User: I have an 87-residue minibinder for a HicB family protein, a predicted nuclease of the RNase H fold.

Target: MYIPVVIHKDTNSDYGVTIPDIPGCYSAGTSVASALKNAKEAIIFHIEGLLEDGELPNFKFREIDDIVHLDEYQGGFFSLVEVDLSDLTVEAIRFNVSWPKYILATLDNYLKETHETRSGYLAKLVLQDLRKNRSIYE

Starting design: GAVIVFAQKKKESKLTDEELDAKGKELHELLEKNVKGKVLLSIKGDGVLLLIKQTKEGNIKTAEDVEKVLEKNKDKLPYFRVKVVED

Structure prediction before any mutation:
């Protein structure tokens, strides 16, 4: 999919990239080309982080024609970055598990107190555990 | 190697998305002006994650270099807990 970005540079700075429709996601690089490449990585990195935190992002991307005149993006120039988000889809897939009864009962008692669903809580736990077991660099 | 800065907002202080975005833009501008190289910045919920990688023209070689940039501008980071790690 193609995501609108704004590239800007001040005197004596690197090229910065803002992604208007993904708040909190930014990149920078020493050239326009590298800043755009870094923006693709930053988008994937940001969305992966949201999923690991148990959030289900639902970004809607505007057309450049709808954002180009906004004051906050003046002084920059617009581009599109192509990002493959197919592996980060939030489409739900059903699967079955077989657990000892006492484990499931313990989980269900906890969930009554927190008002969480089985699927939501388990997905959050799995992502949090996998994040702890992985190096940020690797 | 790569240099990673991990910054985290206090857990009790939950900013709105607008407030977090504004503070993130301040941090992004700070890094643009003071770091030459590859920067990825992700600000969400109760945390900030920052990746800085050395490039051939970059000024970041160690975690200490990142710490100097952040310490020099510490009044711009009052809402973030900052960690700096090396590869």

How does the binder sit?

Advisor: Every structure and binding effect described here is computed, not measured in a laboratory. The binder's second strand pairs with the target, with V39, L41 and I43 making backbone hydrogen bonds to target A28, Y26 and G24. Between and beside them, binder K38, L40, S42 and K44 face a target helix, the lysines forming salt bridges with its E41 and D53. The binder's first helix brings K25 and H28 against target Y26, and E32 against target G16.

User: Classify E32I as affinity-enhancing, affinity-reducing or neutral.

Advisor: Affinity-enhancing, by prediction, so it becomes the working design. This helix position gives up a hydrogen bond to target H8 but keeps its backbone bond to D14, and now packs against target S13 and D14 as well as G16. A branched hydrophobic side chain probably fits this patch better than glutamate does beside the acidic D14.

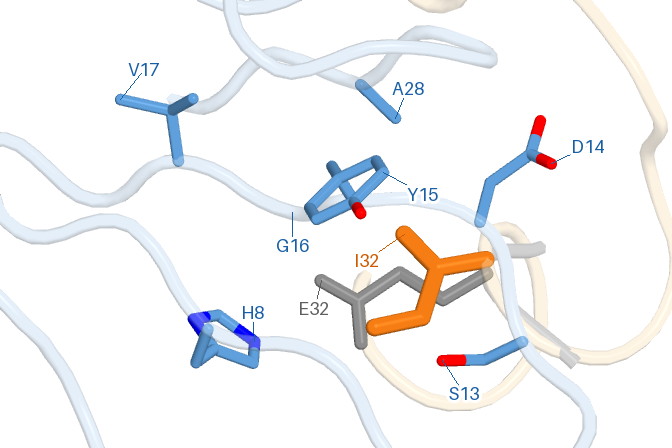
E32I near target H8, S13, D14 and G16, with the old side chain gray, the new one orange and target residues blue. Only one of the repeated predictions is pictured each time, with dashes for its possible hydrogen bonds; the text counts only contacts that most of the models share.

User: Would you keep K25S/S42N or drop it?

Advisor: Either way; predicted binding barely shifts, and the working design stands. Helix residue K25 rests on target Y26, while strand residue S42 hydrogen-bonds to target H46. Neither replacement holds a steady contact, and the binder sits differently. The contacts don't explain why this costs so little.

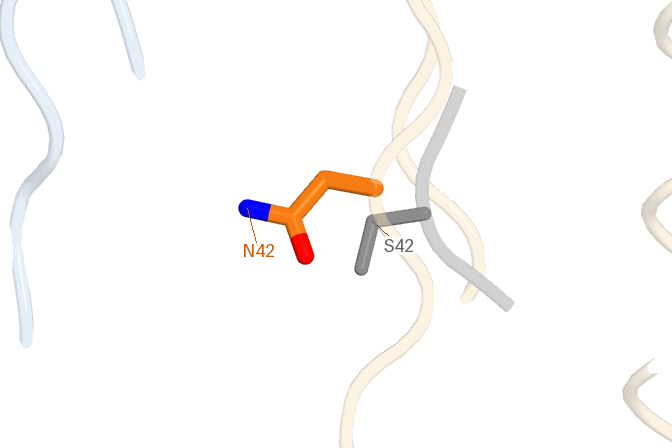
S42N, with the old binder overlaid on the new pose and no target residue near enough to draw.

User: Would L49V make a stronger or weaker binder?

Advisor: Neither; it is predicted to be comparable and isn't carried forward. On the third strand, the smaller valine retains leucine's contact with target F45 and adds one with Y137. Either hydrophobic residue seems adequate.

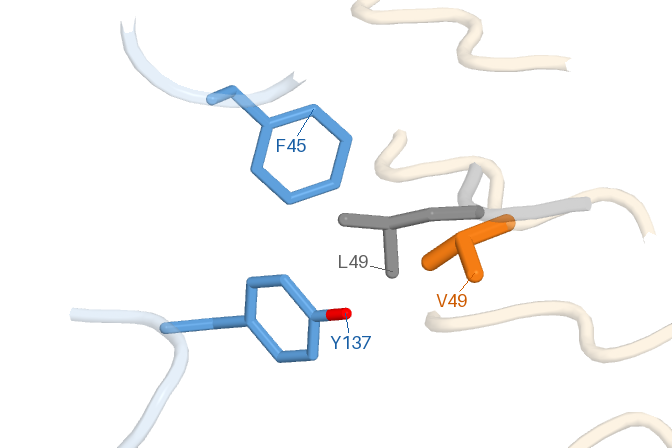
L49V beside target F45 and Y137.

User: Before I order L41M, does it hurt binding?

Advisor: No, it's essentially neutral in the model, so the working design keeps leucine. Flexible, nonpolar methionine does the same job on the pairing strand, lying against target Y26 and bonding to its backbone.

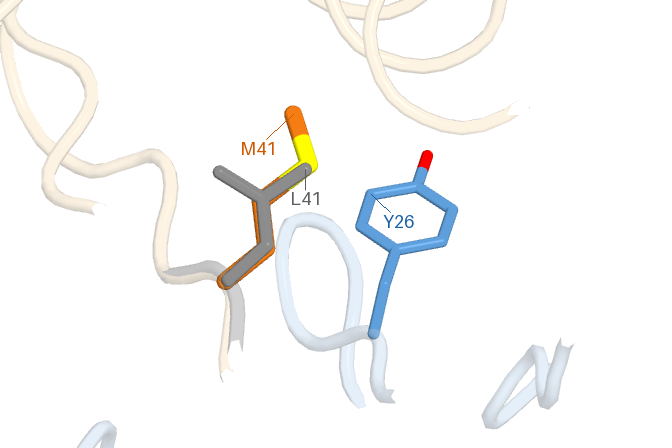
L41M beside target Y26.

User: Could K36H/I43S give a tighter hold?

Advisor: No, the expected hold stays similar, and neither replacement is adopted. In the working design, loop residue K36 forms a salt bridge with target D14, and I43 pairs with target G24. Both positions lose steady contact as the binder takes another pose, so a similar outcome need not mean a similar interface.

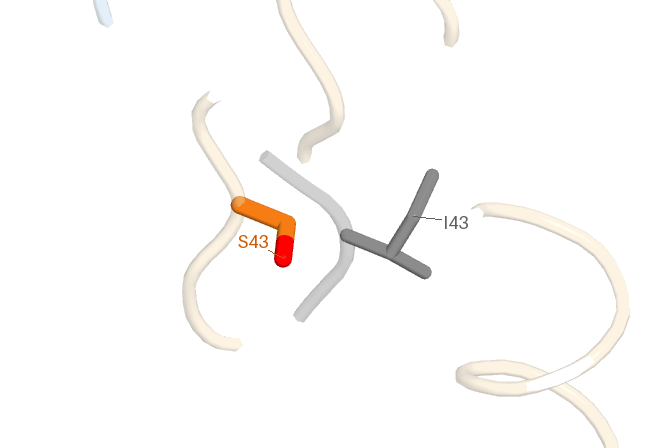
I43S, with the old binder superimposed on the new pose and no target residue within drawing range.

User: How would you classify V35Y/V39F?

Advisor: As affinity-reducing, in the prediction. Loop position 35 only grazes target D14 with either residue, and strand position 39 keeps its backbone bond and packing with target A28. The aromatic rings may be too bulky, but the contacts show no clear cause, and neither replacement can be blamed alone.

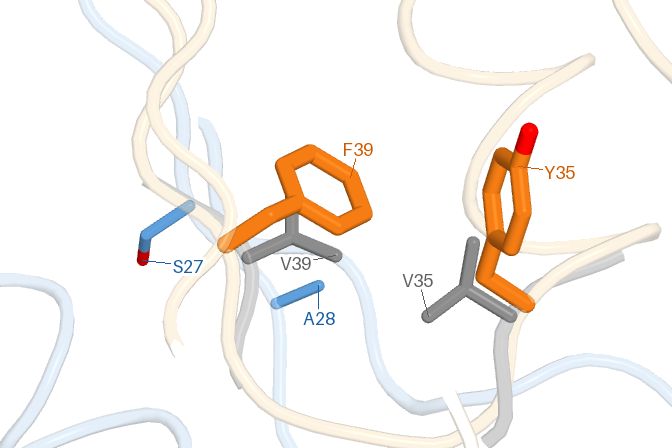
V39F and V35Y with target S27 and A28.

User: Keep or drop I4V/I43M?

Advisor: Either way; computed binding is about level, so the working design is unchanged. On the first strand, valine loses only a glancing contact with target I136. Methionine at 43 preserves the backbone bond and packing with target G24.

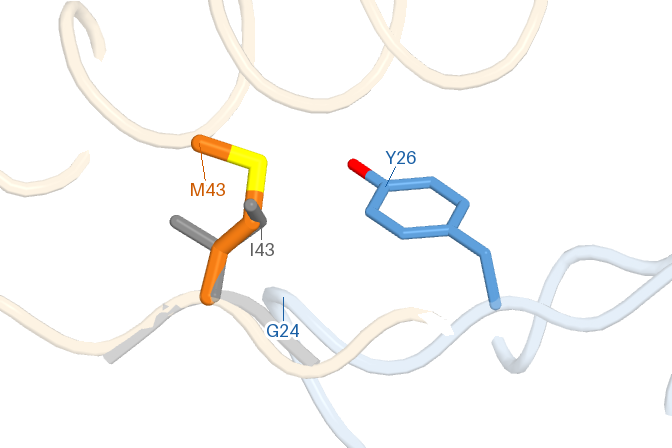
I43M beside target G24 and Y26.

User: With H28F/I32K, is the binder stronger or weaker?

Advisor: Weaker, the model predicts. Binder H28 lies against target G16, V17 and Y26 and hydrogen-bonds to the S27 backbone; phenylalanine instead contacts target Y26, S27 and A28. Lysine at 32 merely brushes target S13 and A28, losing isoleucine's packing and its backbone bond to D14. Binder K36 also loses its salt bridge. This design alone can't separate the two replacements.

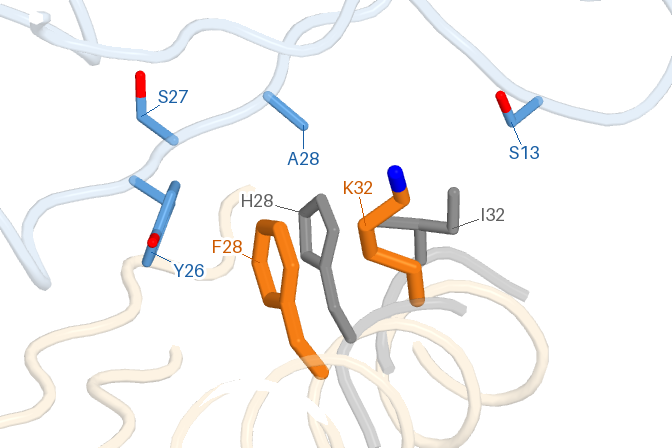
H28F and I32K near target S13, Y26, S27 and A28, with the old binder overlaid on the new pose.

User: Before I32N/L51Y goes on the order sheet, does it hurt?

Advisor: Yes, predicted binding suffers. Asparagine keeps the backbone bond to target D14 but loses the packing against S13, D14 and G16. Tyrosine on the third strand just reaches target F45, where leucine has no steady contact. The lost packing is a plausible cause, though not an isolated one.

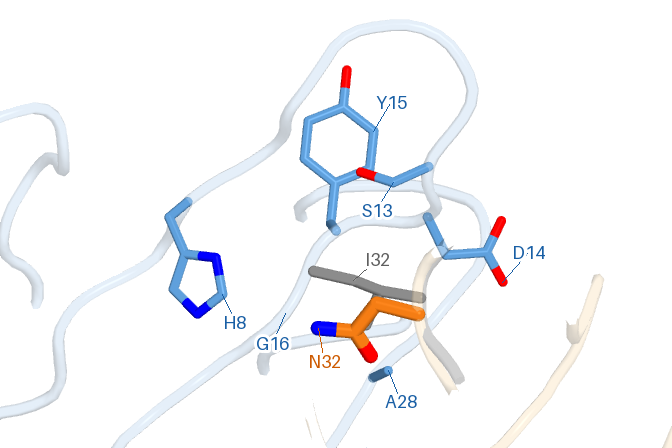
I32N near target S13, D14 and G16.

User: Could I32A/L41I tighten the hold?

Advisor: No, the modelled hold is looser. Position 41 keeps its contacts with target Y26, and binder H28 gains a hydrogen bond to the target V17 backbone. Alanine at 32, however, retains only the backbone bond to target D14, again suggesting that isoleucine's packing there matters.

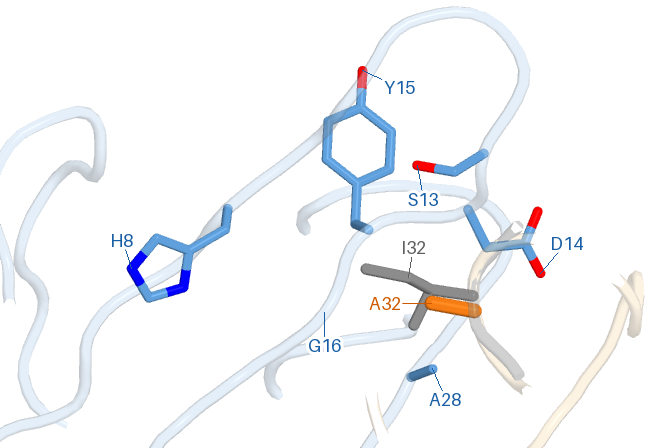
I32A near target S13, D14 and G16.

User: Is H28A affinity-enhancing, affinity-reducing or neutral?

Advisor: Affinity-reducing, as computed. Alanine still touches target Y26 but loses G16, V17 and the hydrogen bond to S27. The binder shifts, and its I32 and K36 lose their bonds to target D14. The ring may help seat the whole helix.

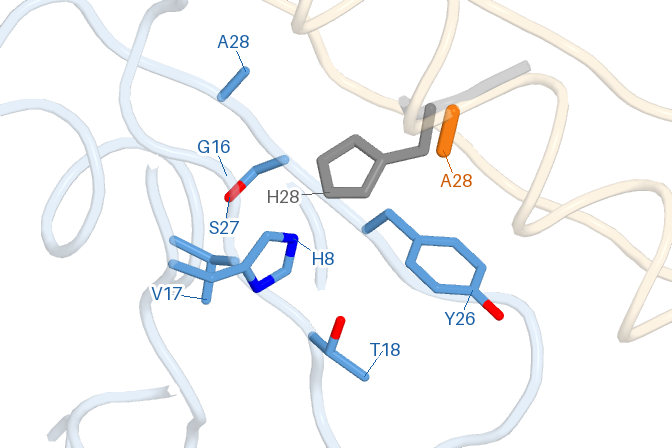
H28A among target G16, V17, Y26 and S27.

User: Would you keep H28V?

Advisor: Drop it; predicted binding suffers greatly. Valine likewise reaches only target Y26. The same bonds to target D14 disappear, and binder I32 also leaves target G16. A short, beta-branched side chain seems a poor substitute for a ring, and it is generally less favorable in a helix than alanine.

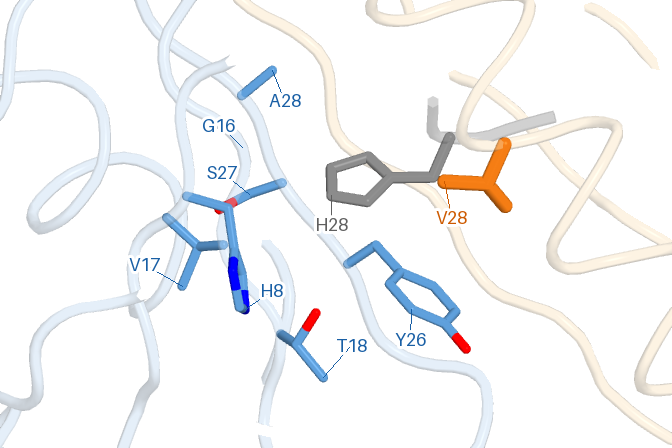
H28V among target G16, V17, Y26 and S27.

User: If K44I were made, would binding be stronger or weaker?

Advisor: Weaker, by prediction. On the pairing strand, K44 lays its long side chain against target G49 and L50 and forms a salt bridge with D53. Uncharged isoleucine can't make that bridge, and it meets target Y26 in a different pose. Lysine's reach and charge probably both help.

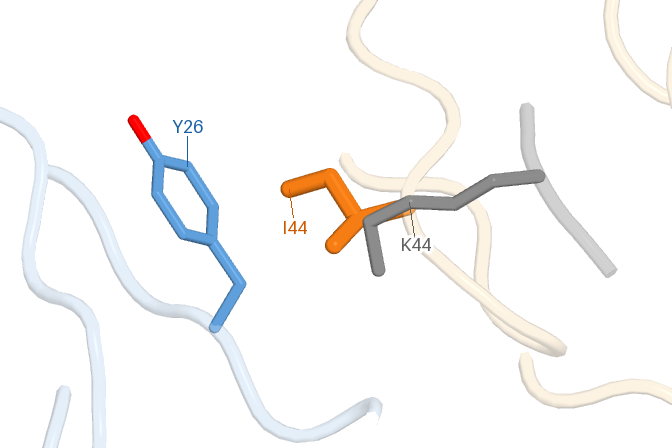
K44I beside target Y26, with the old binder overlaid on the new pose.

User: Before I order H28A/K44E, does it harm binding?

Advisor: Yes, binding is expected to suffer. The binder sits differently, with no lasting contact at position 28, and glutamate at 44 packs against and hydrogen-bonds to target Y26. In the old pose it would probably repel target D53, though H28A is already unfavorable alone.

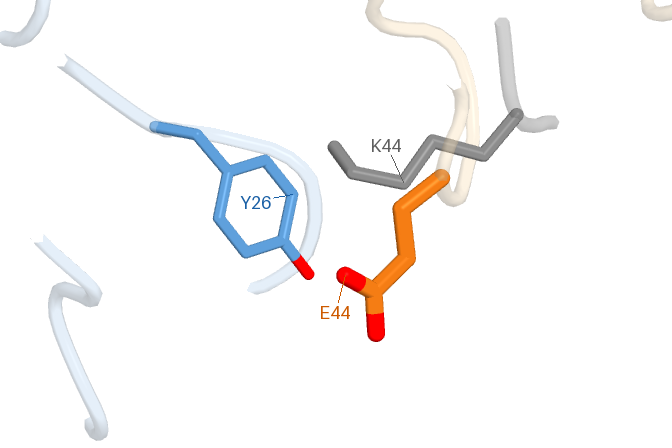
K44E beside target Y26, with the old binder superimposed on the new pose.

User: Could H28F/L41M give a tighter hold?

Advisor: Yes, a tighter predicted hold, and this becomes the working design. Phenylalanine gives up histidine's hydrogen bond and its contact with target V17, but packs across G16, Y26, S27 and A28. Methionine keeps the contacts with target Y26, while binder I32 loses target G16. Since L41M alone is neutral, the gain likely comes from phenylalanine or the combination. That also points to lysine as the likely problem in H28F/I32K.

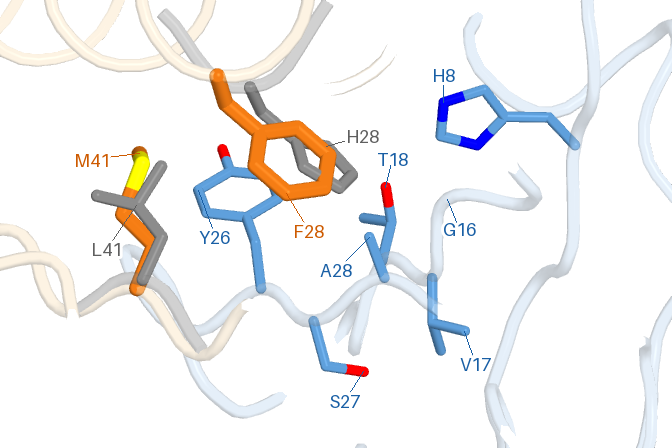
H28F and L41M with target G16, Y26, S27 and A28.

User: Classify I43L/T62S for me.

Advisor: Affinity-enhancing in the model, so both replacements join the working design. Leucine keeps the backbone bond and packing with target G24 but loses Y26, and binder L40 comes off target F45. Loop position 62 has no steady target contact before or after. These contacts don't explain the gain or reveal which replacement supplies it.

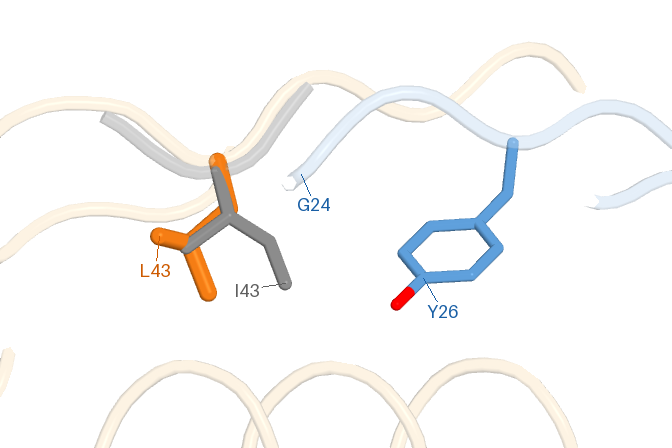
I43L beside target G24 and Y26.

User: Would you keep F28Y/K38R or drop it?

Advisor: Drop it; computed binding suffers. Tyrosine hydrogen-bonds to the backbone of target V17 and S27, trading packing against G16 and A28 for H8. Arginine on the pairing strand keeps the salt bridge with target E41 and adds a hydrogen bond to N38. Binder E29 loses both its bond to target H8 and its unfavorable closeness to D10. Burying tyrosine's hydroxyl may cost more than the new bonds repay, but neither replacement is isolated.

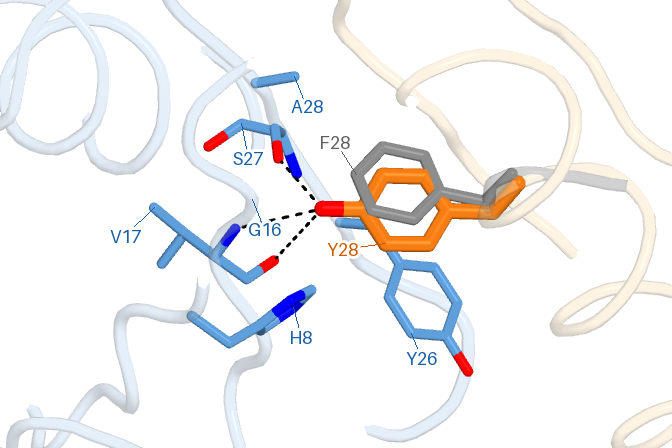
F28Y among target H8, G16, V17, Y26, S27 and A28.

User: Which design is best overall?

Advisor: The one carrying H28F/E32I/L41M/I43L/T62S. It is predicted to bind far better than the starting design, with a confidently modelled interface.

Final design: GAVIVFAQKKKESKLTDEELDAKGKELFELLIKNVKGKVLMSLKGDGVLLLIKQTKEGNIKSAEDVEKVLEKNKDKLPYFRVKVVED

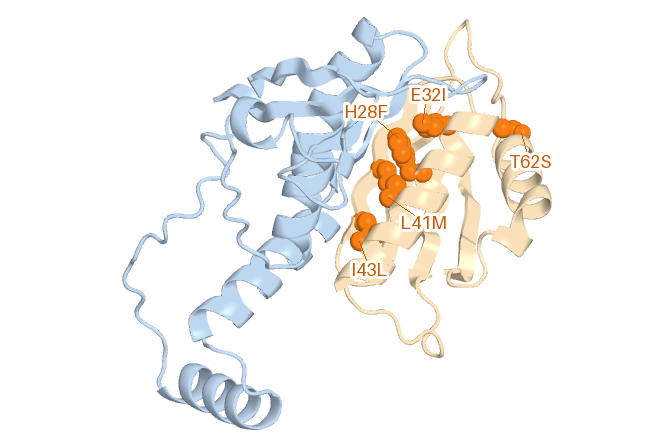
The final complex, with the target pale blue, the binder pale orange and side chains that differ from the start as orange spheres.

User: What does this target want from a binder?

Advisor: The predictions favor a strand whose positions 39, 41 and 43 pair with target A28, Y26 and G24 and carry nonaromatic hydrophobic side chains: valine, methionine and leucine in the best design. Facing the target helix, they favor lysine at 44 for target D53. The best design also retains binder K38 against target E41, L40 against A42, and S42 against H46, while binder L49 and L51 cover target F45.

On the binder's helix, the predictions favor a ring at 28, preferably phenylalanine alongside M41, and isoleucine at 32 by the target's D14 loop. They argue against alanine or especially valine at 28, and against isoleucine at 44. With less certainty, because the replacements come in pairs, they also disfavor small or polar residues at 32, glutamate at 44, aromatics at 35 and 39 together, and F28Y with K38R.